# A nanobody against a VOC domain protein

How do you hold on to an oily patch with charges all around its rim? At this site on a VOC domain-containing protein from unclassified Gammaproteobacteria, a helix and an adjoining loop present nonpolar side chains and backbone groups, bordered by glutamates, an aspartate and basic residues. A binder has to cover the grease without stranding the polar groups.

Here is the target: MKITHATYLVSDELTARRFLSKVFGFVVIEEGLTVDGKKFLALGAPGGAGVQVQVIETKAQADLSERKRAEGIVDFIVEVTDVYACCKKVVDFGLFVRREPVKAPYGITAIFEDPFGNLWDLVQRSTPERNN

And here is our starting nanobody: DVQLVESGGGVVQPGGSLRLSCVASGYTFSITAAGWYRQAPGKEREKVAHIYGIGFTYYADSAKGRFTISRDESKNTVYLQMNSLRPEDTAAYYCRAGFKGSFSSYWGQGTLVTVSS

Co-folded model of the target and the binder:
Amino acid sequence: MKITHATYLVSDELTARRFLSKVFGFVVIEEGLTVDGKKFLALGAPGGAGVQVQVIETKAQADLSERKRAEGIVDFIVEVTDVYACCKKVVDFGLFVRREPVKAPYGITAIFEDPFGNLWDLVQRSTPERNN
Amino acid sequence: DVQLVESGGGVVQPGGSLRLSCVASGYTFSITAAGWYRQAPGKEREKVAHIYGIGFTYYADSAKGRFTISRDESKNTVYLQMNSLRPEDTAAYYCRAGFKGSFSSYWGQGTLVTVSS
């Protein structure tokens, strides 16, 4: 068994698609309708896990989303080949880097704010035998 | 030496309008991101509006339909048009901007908006 999707709660689908595509190179990996006729949309790396884009429809969902941001909770941790290159894509898209790339025992890490105020943690891991 | 200078705050009656300006100087590259934030006494700072590098916008629910963010690329200036102002909009308003070629973002010193009878 494996986790295939994580929920990505957003206020606008088109903005989410633009962001995921331009910053991460994500593509549509699954789409269709649920049994209830609601839209289902997932973006991710080809053959990999992804995020299910879910548009906020209720006040309860909006309150949940806002509370999560107020608590500073990171939505996703994404392993990338080059944290600096990814942060450049973040800035070029027009987003803010919350924590600039820094070295840590496990690699290089940065945090940025996505279009909806969600926090994303980028990790470029060290080689398996050493932490540099 | 990047500076962001806000202007256009002041005292206004409920239902009134104000236009805030944020002028960026000291940086040689264009603004890639800009936003307006506000903080009322005793409250946490909140994002009010944001304009992205390709021109689309975000508004907090409390601002939708009343506030409009825009920018003039030729003047390195970002605006917040605030209409139908309410006492709850009373706060210090801060501009935040990021620039092409930098991971840093910068804050202005703030401009005070007071909405009262």

We number each chain sequentially, with no antibody scheme. The effects we discuss come from predicted structures, so real binding may differ. Each variant is built on the best design so far, which we call the baseline, and compared with it.

## CDR3 and the target's helix

We begin with T32Y+F103M. The binder's Thr32, in CDR1, rests on the target's Val91 and hydrogen-bonds to its backbone, while Phe103, in CDR3, covers the target's Tyr84, Cys87, Glu100 and Pro101. This variant is predicted to grip worse, so the baseline stays. Tyr32 touches Val91 and Gly94 without the hydrogen bond, and Met103 meets only Cys87 and Val97. Either loss could matter.

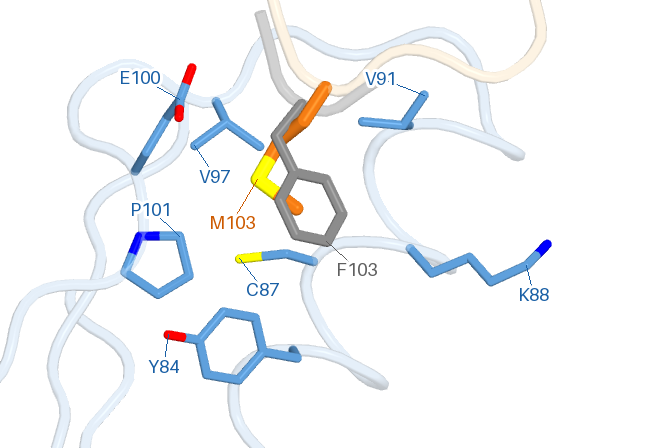
F103M beside the target's Tyr84, Cys87 and Pro101, with the old side chain gray, the new one orange and target residues blue. Each close-up shows one of several predicted models, with close polar atoms joined by dashes; a bond that most other predictions lack is treated as absent in the text.

Now take F103M alone, removing that same ring from the target's Tyr84 and Pro101. The modelled interface is far worse than the baseline's, with no reliable placement of the binder. A flexible chain may be a poor substitute for a firm shape here, and Tyr32 apparently softened the damage before.

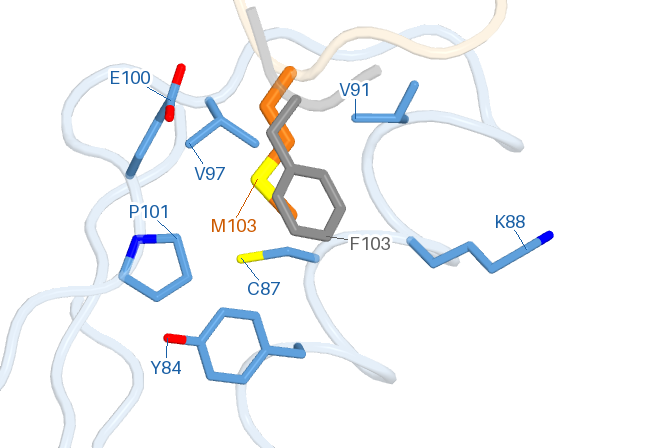
F103M among the target's Tyr84, Cys87, Glu100 and Pro101.

Next is S102L+F103I, which replaces the ring again, along with a serine that grazes the target's Val91. With these in place, predicted binding is stronger, and this becomes the baseline. Leu102 still only grazes Val91, but Ile103 nestles against the target's Tyr84, Cys87, Lys88 and Val97. The binder's Gly101 backbone gains a hydrogen bond to the target's Asp92, and its Lys47 takes over from Arg96 in pairing with the target's Glu113. A compact, branched side chain may seat the loop better, though two swaps share this result.

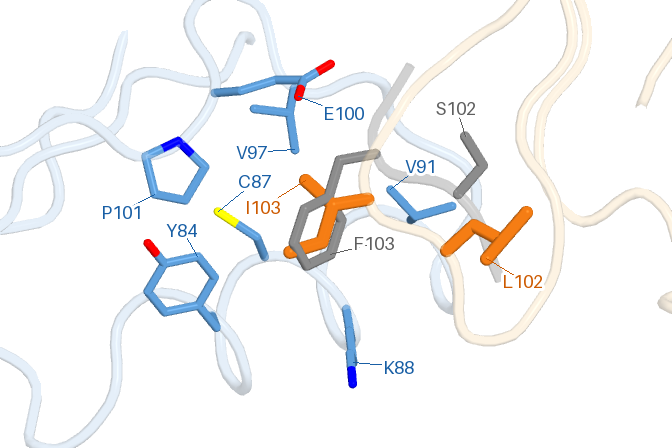
S102L+F103I near the target's Tyr84, Cys87, Lys88 and Val91.

Consider I103M+S105D. Ile103 sits against the target's helix, and Ser105 lies on the target's Phe96. The predicted grip is far worse, and we keep the baseline. The binder shifts, Met103 leaves the helix for Val97, Glu100 and Pro101, and Thr32 loses its hydrogen bond. Asp105 stays on Phe96, where burying a charge could add to the cost.

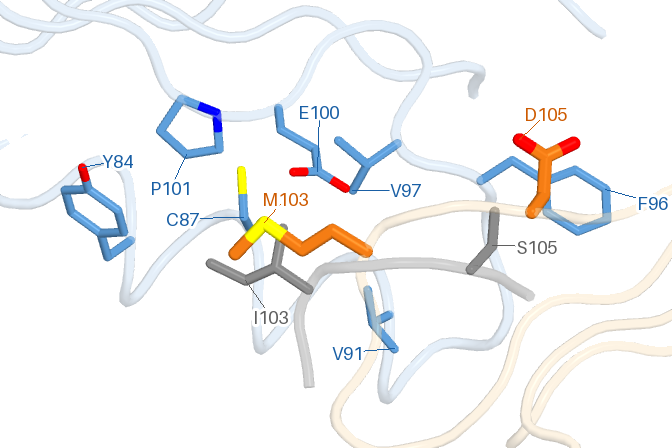
I103M+S105D with the target's Phe96, Val97, Glu100 and Pro101.

What about I103F, which keeps Leu102 but returns the ring to the spot beside the target's Tyr84, Cys87 and Lys88? The interface is computed to be far worse, and no dependable pose emerges. So isoleucine matters, at least alongside Leu102, and we retain it.

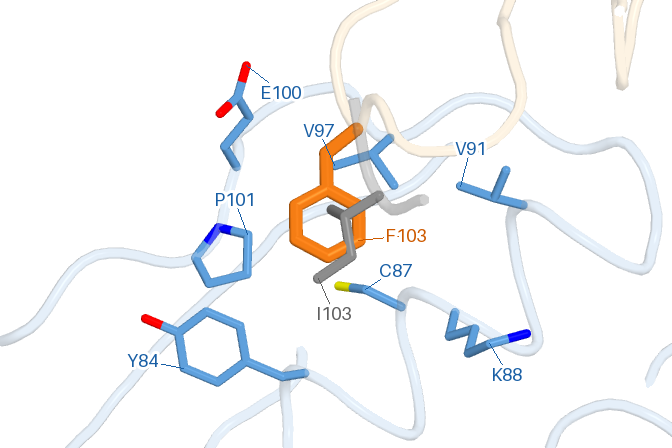
I103F beside the target's Tyr84, Cys87 and Lys88.

## CDR2 and CDR3 around the target's loops

Y52N+F56H changes two CDR2 aromatics. Tyr52 lies on the target's Leu95 and Pro115 and hydrogen-bonds to the Pro115 backbone, while Phe56 now leans on the target's Arg18. Binding is expected to be far weaker than the baseline's, so we drop the pair. Asn52 merely brushes Gly94, and His56 brushes Thr15. Making both positions polar probably gives up too much nonpolar contact.

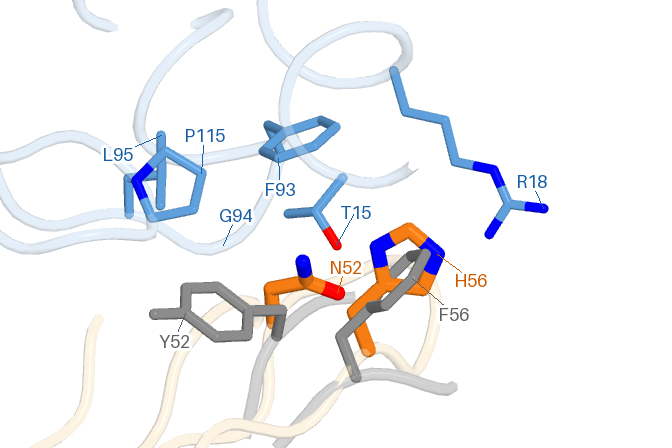
Y52N+F56H near the target's Thr15, Arg18, Leu95 and Pro115.

In K100W+I103F, the binder's Lys100 starts out hardly touching the target's Asp92, and Ile103 is against the helix. This binder is predicted to hold far worse and is set aside. It has no trustworthy pose, but neither did I103F alone, so we learn little about tryptophan.

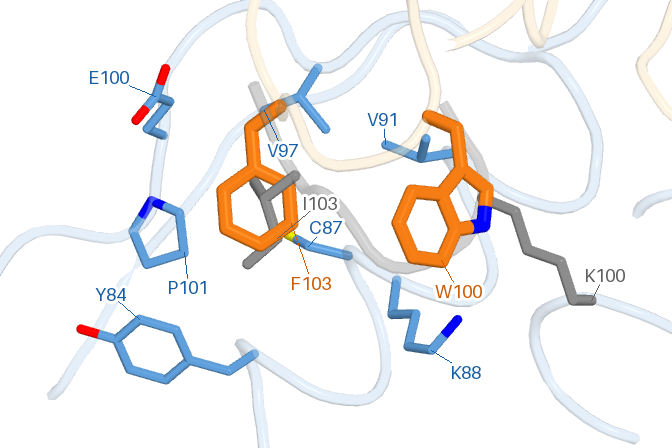
K100W+I103F with the target's Tyr84, Cys87, Lys88 and Val91.

Y52F+A97T removes the hydroxyl from the tyrosine bonded to the target's Pro115 and enlarges an alanine that skims the target's Phe96. The modelled interface is far worse, leaving the baseline unchanged. Phe52 touches Thr15, Leu95 and Pro115 without the hydrogen bond, and Thr97 adds no contact. The Gly101 bond to the target's Asp92 also goes. Perhaps a ring here needs its polar tether, but we cannot separate the swaps.

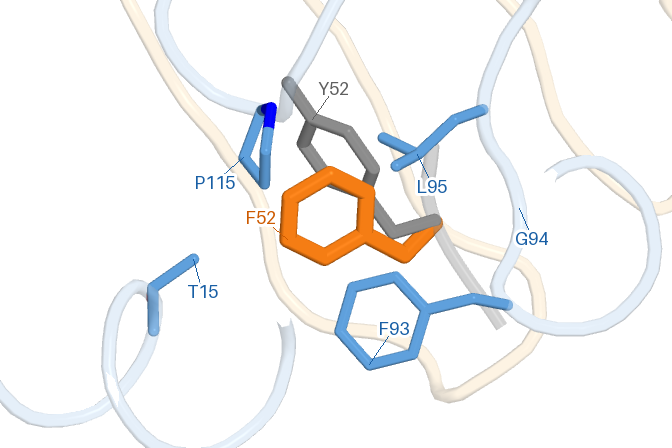
Y52F beside the target's Thr15, Leu95 and Pro115.

Y52W alone puts a larger ring where tyrosine meets the target's Leu95 and Pro115. Predicted binding is far weaker, so tyrosine stays. Trp52 reaches Phe93, Gly94 and Pro115, but the backbone bond is gone, and the binder's Thr32 and Gly101 both lose Asp92. The extra bulk may disturb how neighbouring loops settle.

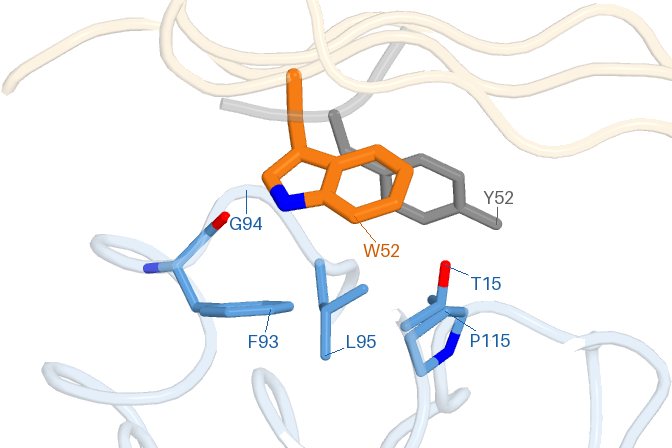
Y52W among the target's Phe93, Gly94, Leu95 and Pro115.

R96Y+S105R replaces two CDR3 residues that both rest on the target's Phe96. The computed grip is far worse, and we discard the variant. With no credible pose, we can only suspect crowding around that ring.

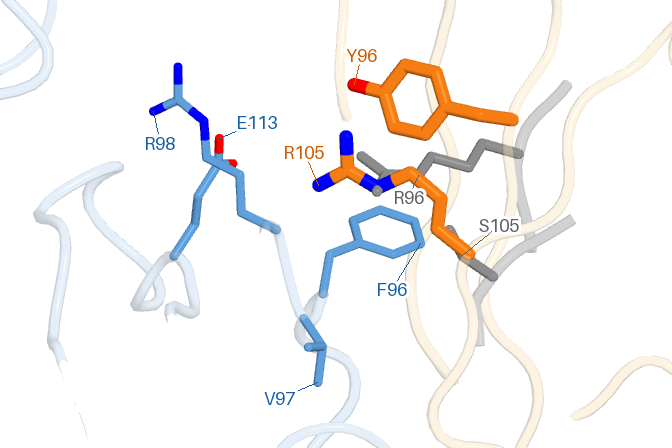
R96Y+S105R near the target's Phe96, Val97 and Glu113.

Y52A+S104Y strips the ring that lies on the target's Leu95 and Pro115, and replaces a serine that hydrogen-bonded to the target's Glu100 in the starting design. The interface is predicted to be better, giving us a new baseline. Ala52 sits against the target's Gly94, the binder's Phe56 gains Pro115, and Tyr104 lies along Glu100. So the Tyr52 hydrogen bond is dispensable in this setting. Alanine may make room for Phe56, or Tyr104 may supply the gain.

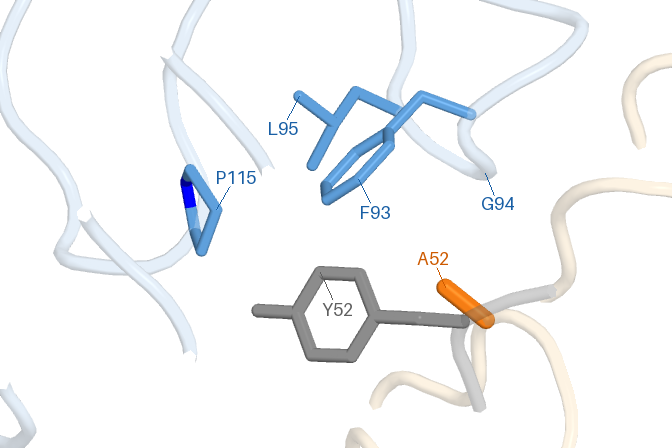
Y52A with the target's Phe93, Gly94, Leu95 and Pro115.

## Around the target's Phe96

R96Y+A97V alters the arginine lying on the target's Phe96 and the alanine just within reach of it. Binding is expected to be far weaker, and the baseline stands. Again the binder finds no convincing pose. Both variants carrying Tyr96 behave this way, which casts suspicion on it, although it never appears alone.

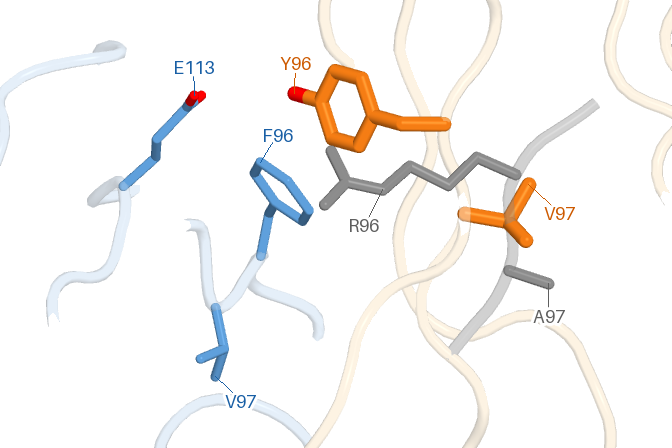
R96Y+A97V near the target's Phe96, Val97 and Glu113.

A34L enlarges a CDR1 residue that scarcely reaches the target's Phe96. This binder is predicted to grip better, and we carry Leu34 forward. Its own contact remains marginal, yet the binder's Thr32, His50 and Tyr58 gain packing on the target's Val91, Leu95 and Phe116, respectively. The effect looks indirect, perhaps through firmer support beneath the loops.

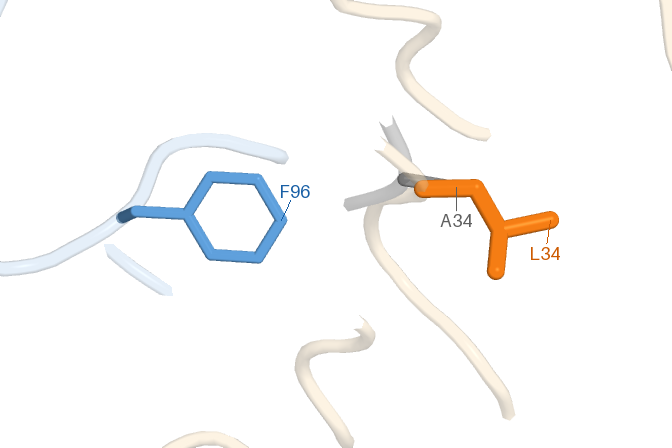
A34L near the target's Phe96.

A97V on its own enlarges the CDR3 alanine at the fringe of the same ring. The modelled interface is worse, so we keep alanine. Val97 gets no more purchase on the target's Phe96, and Thr32 loses its packing on Val91. As with threonine, branching here may nudge nearby residues out of position.

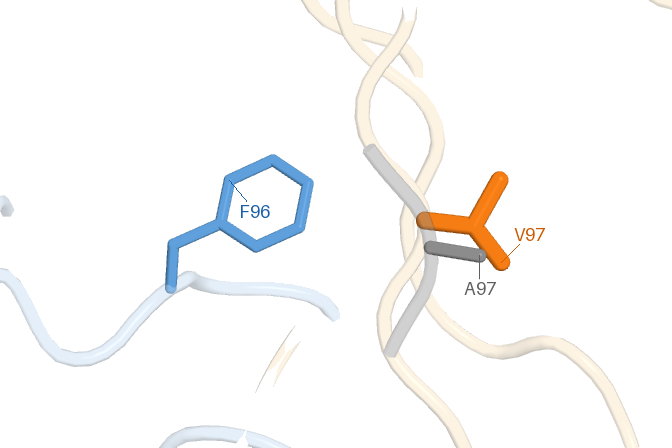
A97V near the target's Phe96.

## CDR1 and the helix face

L34V+I103W shortens the leucine near the target's Phe96 and replaces the isoleucine now touching the target's Tyr84, Cys87, Lys88 and Pro101. Predicted binding is weaker, and neither swap is kept. Val34 remains peripheral, while Trp103 keeps those partners and adds Glu100. However, the binder's His50 loses Leu95, and its Asp61 loses a salt bridge to the target's Arg69. Local coverage may come at the expense of the wider fit.

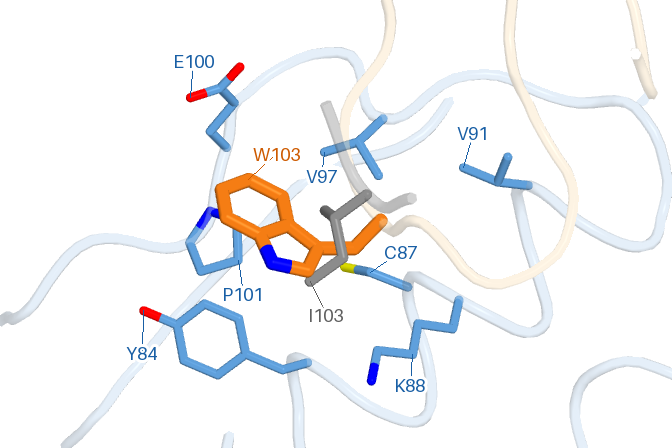
I103W among the target's Tyr84, Cys87, Lys88, Glu100 and Pro101.

T32N+H50M changes two residues that hydrogen-bond to the target's backbone: Thr32 at Val91, where it also packs, and His50 at Gly94, beside its contacts with Leu95 and Phe96. The computed grip is far worse, so the baseline holds. Asn32 bonds to the backbone of Val91 and Asp92 but loses the packing, while Met50 keeps the packing and loses the bond. Each position seems to do two jobs, and each replacement does only one.

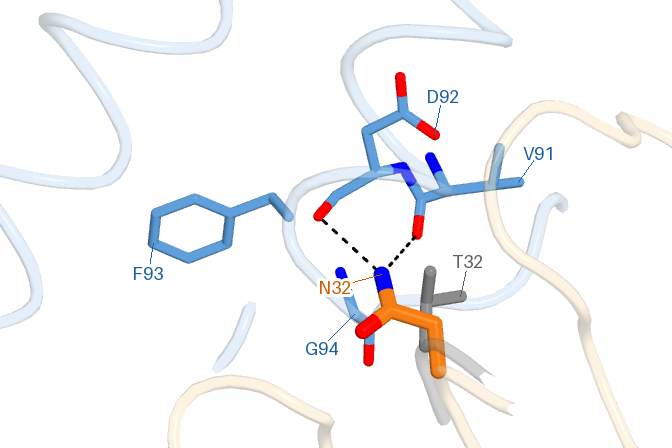
T32N beside the target's Val91, Asp92, Phe93 and Gly94.

## What this surface asks for

The best design carries A34L+Y52A+S102L+F103I+S104Y. It is predicted to bind far better than the starting nanobody, with a confidently modelled interface.

Its sequence is: DVQLVESGGGVVQPGGSLRLSCVASGYTFSITALGWYRQAPGKEREKVAHIAGIGFTYYADSAKGRFTISRDESKNTVYLQMNSLRPEDTAAYYCRAGFKGLIYSYWGQGTLVTVSS

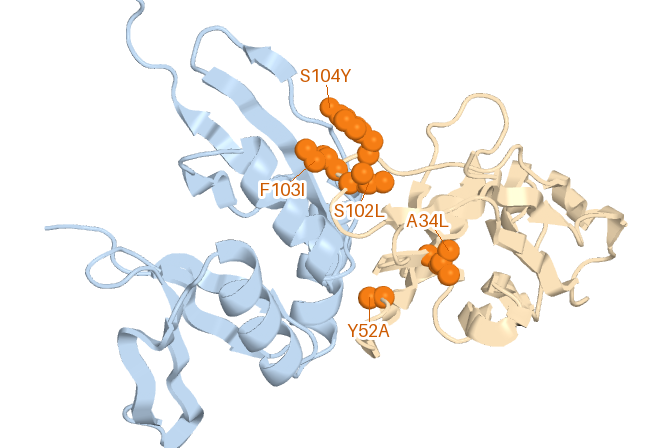
The whole final complex, with the target pale blue, the binder pale orange and side chains that differ from the start shown as orange spheres.

The predictions favor a compact, branched hydrophobe at binder position 103, against the target's Tyr84, Cys87 and Lys88. They favor keeping Thr32 and His50, which combine packing with backbone hydrogen bonds at the target's Val91 and Gly94. Around the target's Phe96, they support the binder's Ala33, Arg96 and Ser105, with small Ala97 and larger Leu34 nearby.

In CDR2, the favored arrangement has a small residue at 52 and aromatic Phe56 spanning the target's Phe93, Leu95 and Pro115. It comes together with Tyr104 on the target's Glu100. At the rim, the binder's Lys47 and Asp61 pair with the target's Glu113 and Arg69, though neither is tested by a swap.

The predictions discourage methionine at 103, phenylalanine there alongside Leu102, tryptophan at 52 and branching at 97. More tentatively, they argue against tyrosine at 96, charge at 105 and making 52 and 56 polar together. Across this site, they favor side chains that let all three loops settle at once over added bulk at any one contact.